# Mutating an antibody Fv against prefoldin subunit 2

The target was probable prefoldin subunit 2 from Schizosaccharomyces pombe.

Target sequence: MAEQPSRQQILQTQYNSYKSRLQQIAQKIVDLETDADEHKLVMDTLNSMDNNRRCFRMIHGVLVERTVGTVVPILKTTQEGIQTAMNGLLDQYKQLEAEFQKFQKDNKIQVVRQ

Starting Fv, numbered sequentially along each chain: VH: EVQLVQSGAEVKKPGASVKVSCKASGYIFLIFPIHWVRQAPGQGLEWIGYIRPVNSKKTYRRKFQGRVTMTADTSTSTVYMELSSLRSEDTAVYYCARRVGLSISESALAYWGQGTLVTVSS VL: DVQVTQSPSSLSASVGDRVTITCRSSQSLLYSNNKNLLSWYLHKPGKAPQLLIYEGSTRASGVPDRFSGSGSGTDFTLTISSLQPEDFATYYCQQSYSSPYTFGQGTKVEIK

Backbone model:
């Protein structure tokens, strides 16, 4: 009977690996959602301001004076990049989730029929 | 399939509180905000606010600030909306909803719970 | 707050009619990805709202192609090319450009 528990231990390890991998991708998506929300809030605030109004950017630890009109396009590009990365991770999550569901279906049947 | 299943109808007296649940399934609960929308009898749709389950970040429409509390329980994939100091004008059907996707432009509400009637009567 | 206003408030129509509903926003809803943060919903009593159109003109999954959205910036139109019996309902536009994400007042489409 040692081989039956050993096989079940291998399946449990794979199960835990899937859950861990899914959680890691979800956490990265969550971090990007937070970044996207912050960038949208800043953009919404700046869009209500005159394009010539002064503002500052932190670049490598140095405050650089800019105008709203020059900063907003940069923030738009950054926001689009965050959205693209987030969508890519979501696709990876969905694909891995489908693999996990298949793993559970295939091995749940095999484990029950010991 | 994305599903949002809400708790059942409630009857409350003025001054009481109500807590409506919304159980999510079929998607990644943590990464999508859940919105709440209501419709009072004879009125249009009214946006209340949303919660992000991952960090419990909340945004409420100003008229509900101070009376509404949204919470999320990640272990059960359930969001709750509590409305306190109830008035007769809070009588409405309350809906939870999830957006189309995560892109800024995919912010429309594609998936809706079945609705929960809350009746406030003296 | 961003306001969205629908016109008309109600209309009567027959099956097979072409129906148009307009939504006007107090500010532009066009975002930097060239998509409008404007959506349209169908709502019947006793049922949850149903998303019809998002991004101004993108049809939601499972929505018949007789529904179309057009317009950009501040002026938007929902068109039903040939009204069906199941289309008698109240229609709402909603902006999601900035919080609070306001709905229009609704347009009730009634059988003539």
């Amino acid at each position: 009977m040692a081989e039956q528990p050993s096989r079940q231990q291998i399946l449990q390890t794979q199960y835990n690996s899937y859950k861990s991998r899914l959680q890691q991708i979800a956490q990265k998506i969550v971090d990007l959602e937070t970044d996207a929300d912050e960038h949208k809030l800043v953009m919404d605030t700046l869009n209500s301001m005159d394009n010539n109004r002064r503002c500052f950017r932190m670049i490598h630890g140095v405050l650089v004076e800019r105008t709203v009109g020059t900063v907003v396009p940069i923030l738009k590009t950054t926001q689009e990049g965050i959205q693209t990365a987030m969508n890519g991770l979501l696709d990876q999550y969905k694909q891995l989730e489908a693999e996990f569901q298949k793993f559970q279906k295939d091995n749940k049947i095999q484990v029950v029929r010991q | 399939e994305v599903q949002l299943v809400q708790s059942g109808a409630e009857v409350k007296k003025p001054g009481a509180s109500v807590k409506v649940s919304c159980k999510a399934s079929g998607y990644i609960f943590l990464i999508f905000p859940i919105h709440w929308v209501r419709q009072a009898p004879g009125q249009g749709l009214e946006w209340i606010g949303y919660i992000r389950p991952v960090n419990s970040k909340k945004t409420y429409r100003r008229k509900f600030q101070g009376r509404v509390t949204m919470t999320a329980d990640t272990s059960t994939s359930t969001v709750y909306m509590e409305l306190s100091s109830l008035r007769s004008e809070d009588t409405a059907v309350y809906y939870c909803a999830r957006r189309v996707g995560l892109s800024i432009s995919e912010s429309a509400l594609a998936y809706w719970g079945q609705g929960t009637l809350v009746t406030v009567s003296s | 707050d961003v306001q969205v206003t629908q016109s008309p408030s109600s209309l009567s129509a027959s099956v097979g009619d072409r129906v148009t509903i307009t939504c006007r926003s107090s500010q532009s809803l066009l975002y930097s990805n060239n998509k409008n943060l404007l959506s349209w919903y169908l709502h019947k009593p006793g049922k949850a709202p149903q998303l019809l159109i998002y991004e101004g003109s993108t049809r939601a999954s499972g929505v018949p192609d007789r529904f179309s959205g057009s317009g950009s910036g501040t002026d938007f139109t929902l068109t039903i090319s040939s009204l069906q019996p199941e289309d008698f309902a109240t229609y709402y536009c909603q902006q999601s450009y900035s919080s609070p994400y306001t709905f229009g007042q609704g347009t009730k489409v009634e059988i003539k």

All structures and binding outcomes here were computed, and none was measured.

1. Judged against the starting design, the first parent, heavy I31->N was predicted to hold the target neither more firmly nor more loosely. In CDR-H1, isoleucine had rested against target I29. Asparagine instead met target Q23, A26 and Y93, hydrogen bonding to the tyrosine. The Fv shifted and heavy V54 left target V30, so gains and losses may have cancelled. The parent stayed.

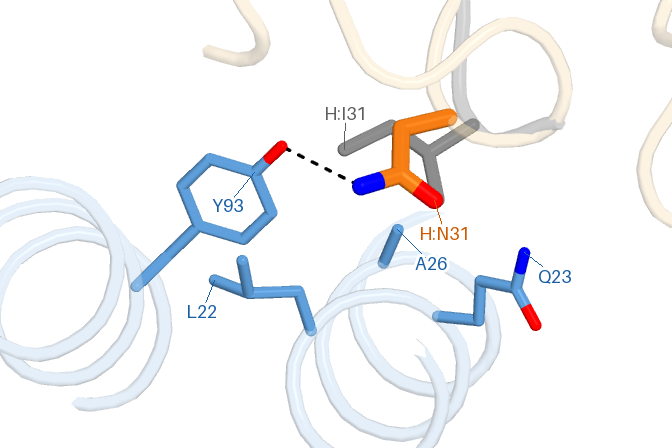
Heavy I31->N near target L22, Q23, A26 and Y93, with the old side chain in gray overlaid on the new pose, the new one in orange and the target in blue. Dashes in these pictures mark polar contacts in a single prediction; a bond that most other predictions lack is treated as absent in the text.

2. Heavy L102->Y had no expected effect on affinity. The CDR-H3 leucine had only grazed target I29, E33, M86 and L90. The tyrosine candidate could not be placed reliably, leaving the role of the larger ring unknown, and it was not kept.

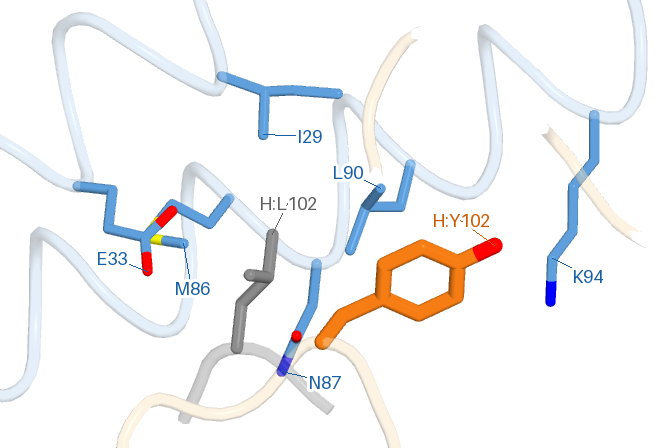
Heavy L102->Y with target I29, E33, M86, N87, L90 and K94.

3. For heavy I31->D + heavy N55->S, computed binding was weaker than the parent's. Heavy I31 had touched target I29, while heavy N55 in CDR-H2 had no regular partner. No dependable pose emerged. A carboxylate beside a nonpolar patch could be costly, but the two mutations were not separated, and both were dropped.

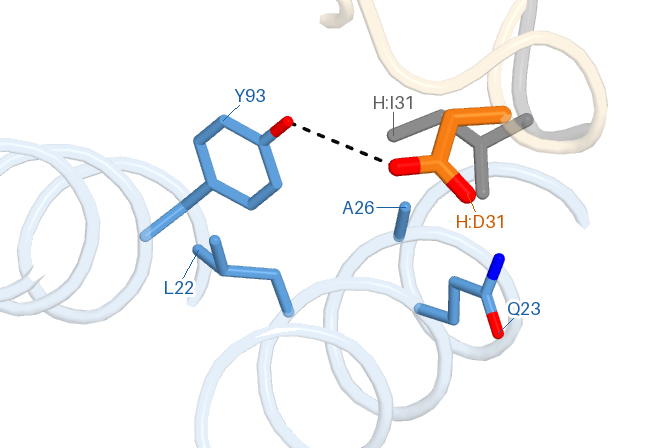
Heavy I31->D, overlaid on the new pose, with target L22, Q23, A26 and Y93.

4. With light P100->L in place, the Fv was predicted to engage the target worse than the parent did. This CDR-L3 proline had made no lasting contact and the new pose was uncertain, so contacts did not explain the result. Proline, which may have helped shape the loop, was retained.

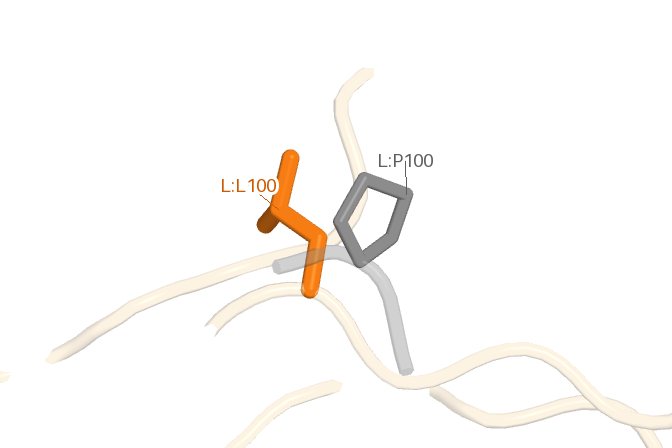
Light P100->L, overlaid on the new pose, with no target residue near enough to draw.

5. In the model, heavy S56->G + heavy I104->R + light N36->S appeared to leave binding no better or worse. In CDR-H3, heavy I104 had leaned on target K40 and Q83, whereas arginine formed a salt bridge with target D37. The other two sites, in CDR-H2 and CDR-L1, had no stable contacts before or after. The Fv moved and light Y97 lost its backbone hydrogen bond to target K40, perhaps offsetting the bridge. None was carried forward.

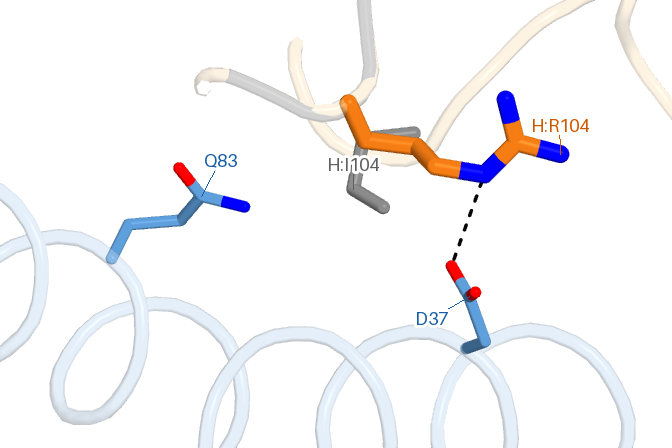
Heavy I104->R, overlaid on the new pose, with target D37 and Q83.

6. Heavy I104->K was modelled as an affinity-neutral change. Lysine gave up isoleucine's packing against target K40 and Q83 and only brushed the acidic target D37. In the shifted pose, heavy I31 and R52 reached target V30, which may have compensated. The parent remained.

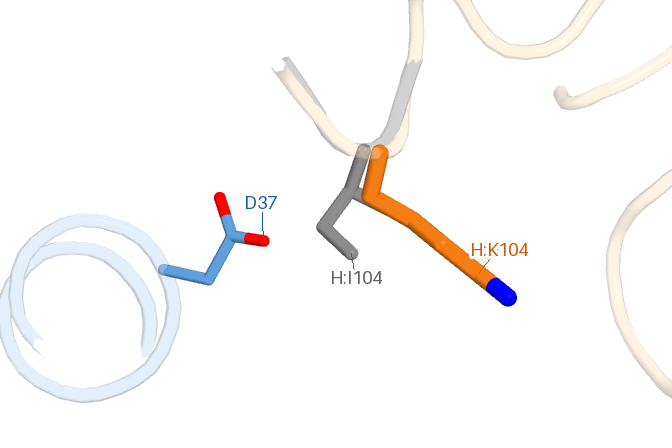
Heavy I104->K, overlaid on the new pose, with target D37.

7. Compared with the parent, heavy R52->T had a firmer predicted hold on the target. The CDR-H2 arginine had formed a salt bridge with target E33, while threonine settled against target V30. Heavy I31 also gained contact with target V30, heavy V54 with target Q27 and heavy I104 with target A36. The shorter side chain probably let the loops fit the helix more closely, outweighing the lost charge pair. This candidate became the parent.

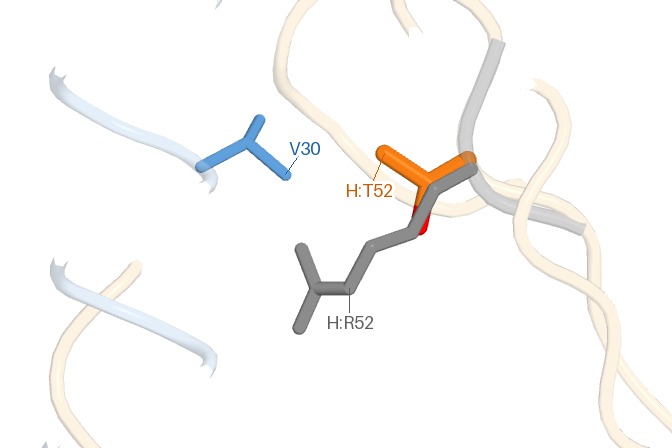
Heavy R52->T, overlaid on the new pose, with target V30.

8. From light S99->T, no effect on affinity was expected. Neither side chain at this CDR-L3 site consistently reached the target. Elsewhere, heavy S77 gained a hydrogen bond to target R113, while some packing on target A26 and V30 disappeared. The trade seemed even, and serine stayed.

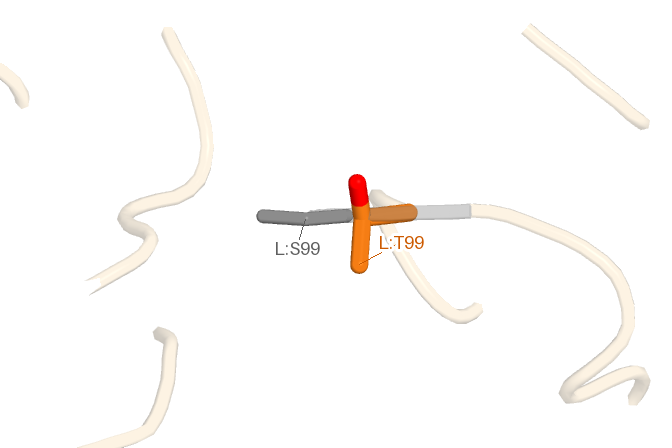
Light S99->T, with no target residue within drawing range.

9. Heavy L102->Y was assessed again, now alongside heavy T52, and its predicted binding was weaker than the parent's. Where leucine had skimmed target I29, E33, M86 and L90, tyrosine pressed against L90, but nearby heavy I104 lost target K40. The bulkier ring may have gained its contact by disturbing the loop. It was discarded.

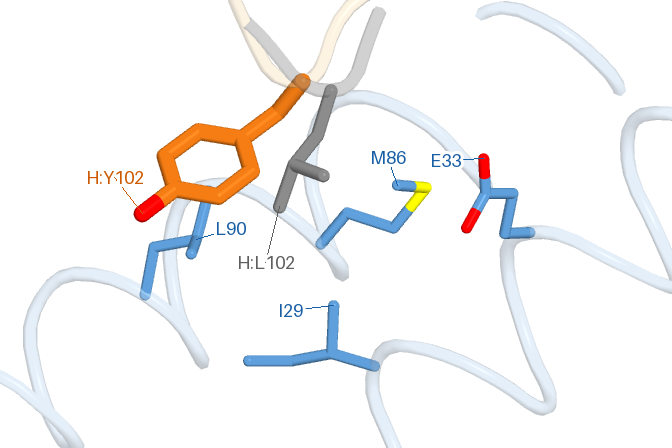
Heavy L102->Y with target I29, E33, M86 and L90.

10. With heavy T52->Q, the modelled Fv engaged the target about as well as the parent did. Glutamine kept the contact with target V30, and its amide added a hydrogen bond to target E33. However, heavy I31 lost target V30 and heavy V54 lost target A26, plausibly cancelling the benefit. The parent was unchanged.

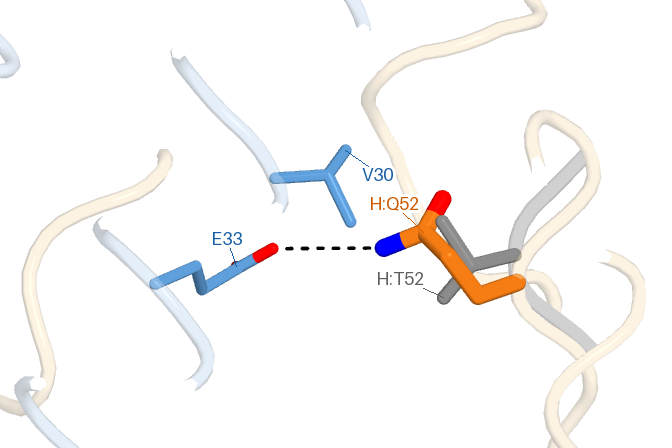
Heavy T52->Q with target V30 and E33.

11. Heavy P33->A + heavy T52->R + heavy K57->Q appeared, in the model, to make the Fv worse at binding. Arginine kept touching target V30 and formed salt bridges with target E33 and D37, yet heavy L30, I31 and I104 each lost packing. Heavy position 33 in CDR-H1 had no steady partner either way, and heavy 57 in CDR-H2 went from grazing target T34 and D37 to grazing only T34. The result echoed candidate 7, though arginine could not be blamed alone. All three were dropped.

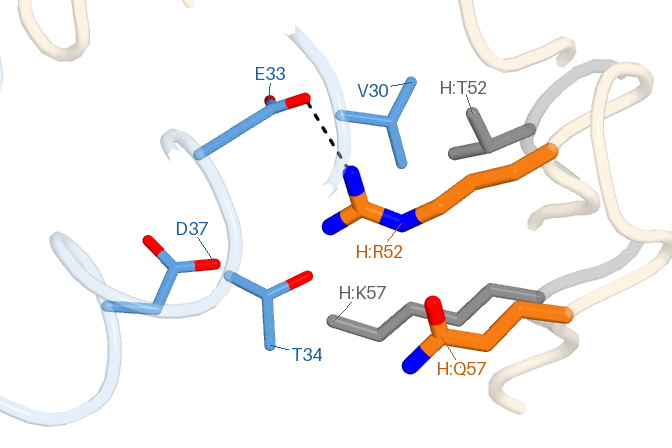
Heavy T52->R + heavy K57->Q with target V30, E33, T34 and D37.

12. Heavy I31->K was predicted to reduce affinity sharply. Isoleucine had nestled among target A26, I29 and V30, a nonpolar patch on one face of the helix. With lysine, no trustworthy pose was found. A long, charged side chain probably suited that patch poorly, and isoleucine stayed.

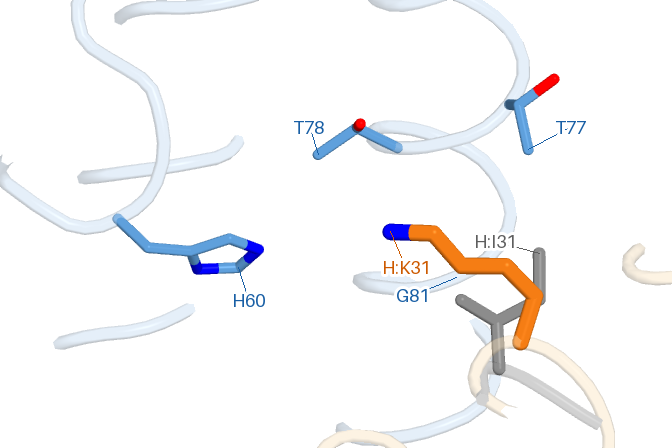
Heavy I31->K, overlaid on the new pose, with target H60, T77, T78 and G81.

13. Set against the parent, heavy T52->Q + heavy S56->D + heavy I104->K had a firmer computed grip. Heavy position 104 exchanged packing on target A36 and K40 for a backbone hydrogen bond to target D37. Glutamine touched target V30 more lightly than threonine had, and heavy 56 still lacked a stable contact. The Fv shifted, bringing heavy L30 to target Y93, heavy V54 to target Q23 and heavy S75 to target K19, while light Y31 and S32 released target Q79. Glutamine and lysine had each been neutral alone, lysine on an earlier parent, so either the aspartate or the combination may have mattered. This candidate became the parent.

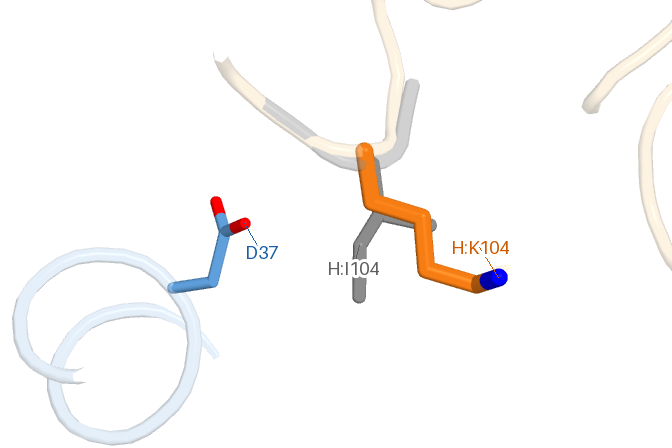
Heavy I104->K, overlaid on the new pose, beside target D37.

14. The expected effect of heavy K104->N on affinity was strongly detrimental. Lysine had hydrogen bonded through its backbone to target D37, and the asparagine candidate had no reliable placement. Asparagine has the same backbone, so that bond alone did not explain the drop. Lysine's length or its charge near the aspartate may have helped, and it was retained.

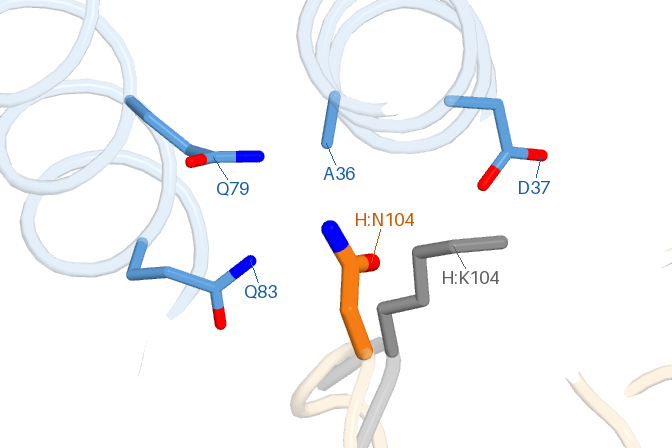
Heavy K104->N, overlaid on the new pose, with target A36, D37, Q79 and Q83.

15. For heavy R99->K + light N33->S, modelled binding was stronger than the parent's. Heavy position 99 in CDR-H3 had no persistent contact with either side chain. In CDR-L1, asparagine had rested on target D44, which the smaller serine scarcely reached. Heavy S75 gained a hydrogen bond to target Y15, suggesting an indirect effect that could not be assigned to either mutation. Both were carried into the new parent.

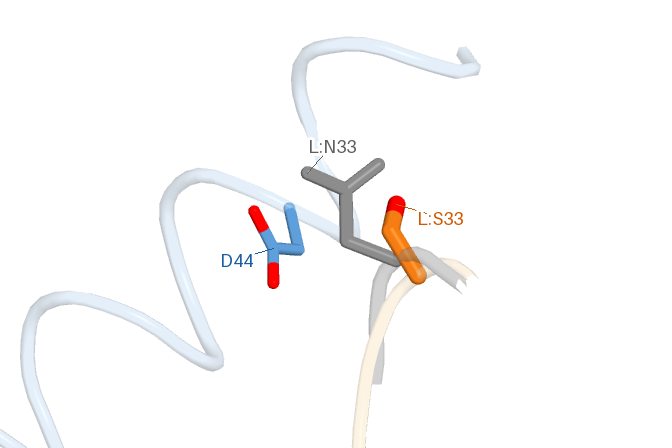
Light N33->S with target D44.

16. With heavy I31->V + heavy N55->R in place, predicted engagement was worse than the parent's. Valine still met target A26, I29 and V30, though with less nonpolar surface. Arginine replaced a faint contact to target Q27 with a salt bridge to target D31. Meanwhile, heavy S75 traded its hydrogen bonds to target Y15 and K19 for contacts with target V111 and Q114. Either mutation could have been responsible, and neither was kept.

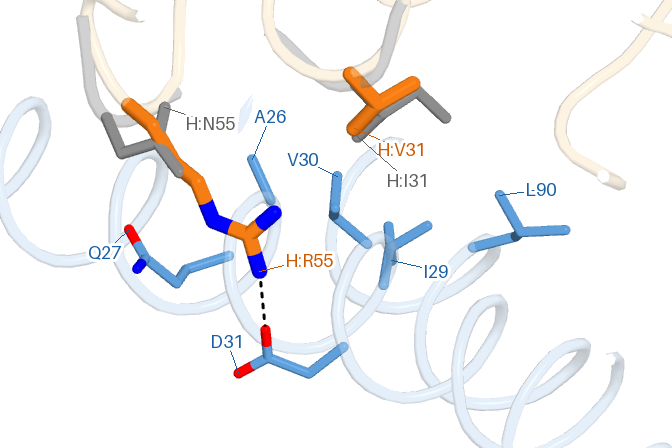
Heavy I31->V + heavy N55->R with target A26, Q27, I29, V30, D31 and L90.

17. In the model, heavy D56->G + heavy K104->I appeared to leave the Fv a poorer binder. Isoleucine returned to target A36 and K40 in place of the bond to target D37, while heavy 56 again had no steady partner. The pose moved, separating heavy L30 from target Y93 and heavy V54 from target Q23. This seemed to undo part of candidate 13's rearrangement, without showing which mutation caused it. The parent stayed.

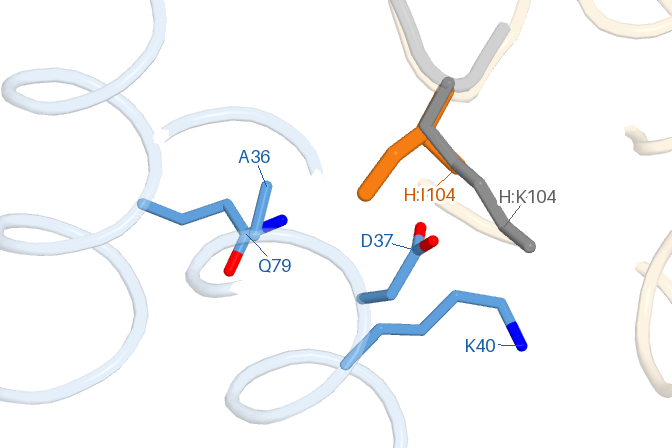
Heavy K104->I, overlaid on the new pose, with target A36, D37, K40 and Q79.

The best design was candidate 15, which differed from the start by heavy R52->Q + heavy S56->D + heavy R99->K + heavy I104->K + light N33->S. It was predicted to bind far better than the starting Fv, with moderate confidence in the modelled interface.

Final sequence: VH: EVQLVQSGAEVKKPGASVKVSCKASGYIFLIFPIHWVRQAPGQGLEWIGYIQPVNDKKTYRRKFQGRVTMTADTSTSTVYMELSSLRSEDTAVYYCARKVGLSKSESALAYWGQGTLVTVSS VL: DVQVTQSPSSLSASVGDRVTITCRSSQSLLYSSNKNLLSWYLHKPGKAPQLLIYEGSTRASGVPDRFSGSGSGTDFTLTISSLQPEDFATYYCQQSYSSPYTFGQGTKVEIK

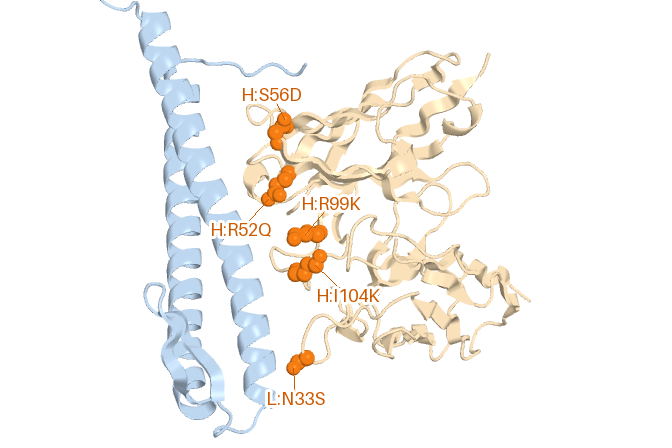
The final complex, with the target in pale blue, the Fv in pale orange and side chains that differ from the start as orange spheres.

For this target, the predictions favored an interface carried mostly by the heavy chain. Nonpolar heavy I28, L30, I31 and V54 together covered target A26, I29, V30 and Y93. In CDR-H3, heavy L102 lay against target E33, while the backbones of heavy S103 and K104 hydrogen bonded to target E33 and D37. Hydroxyl-bearing framework residues, heavy S21, T74, S75 and Y80, added hydrogen bonds across target Y15, K19, R113 and Q114, and light Y31 met target L41.

The favored side chains were an uncharged one at heavy 31, where isoleucine was never bettered, threonine or glutamine at heavy 52, and leucine at heavy 102. Lysine at heavy 104 was favored in the company of heavy Q52 and D56. The predictions argued against charge at heavy 31, arginine at heavy 52, tyrosine at heavy 102, asparagine at heavy 104 and leucine in place of light P100. Salt bridges were a poor guide: no candidate that gained one improved predicted binding, whereas trading one for broader packing did.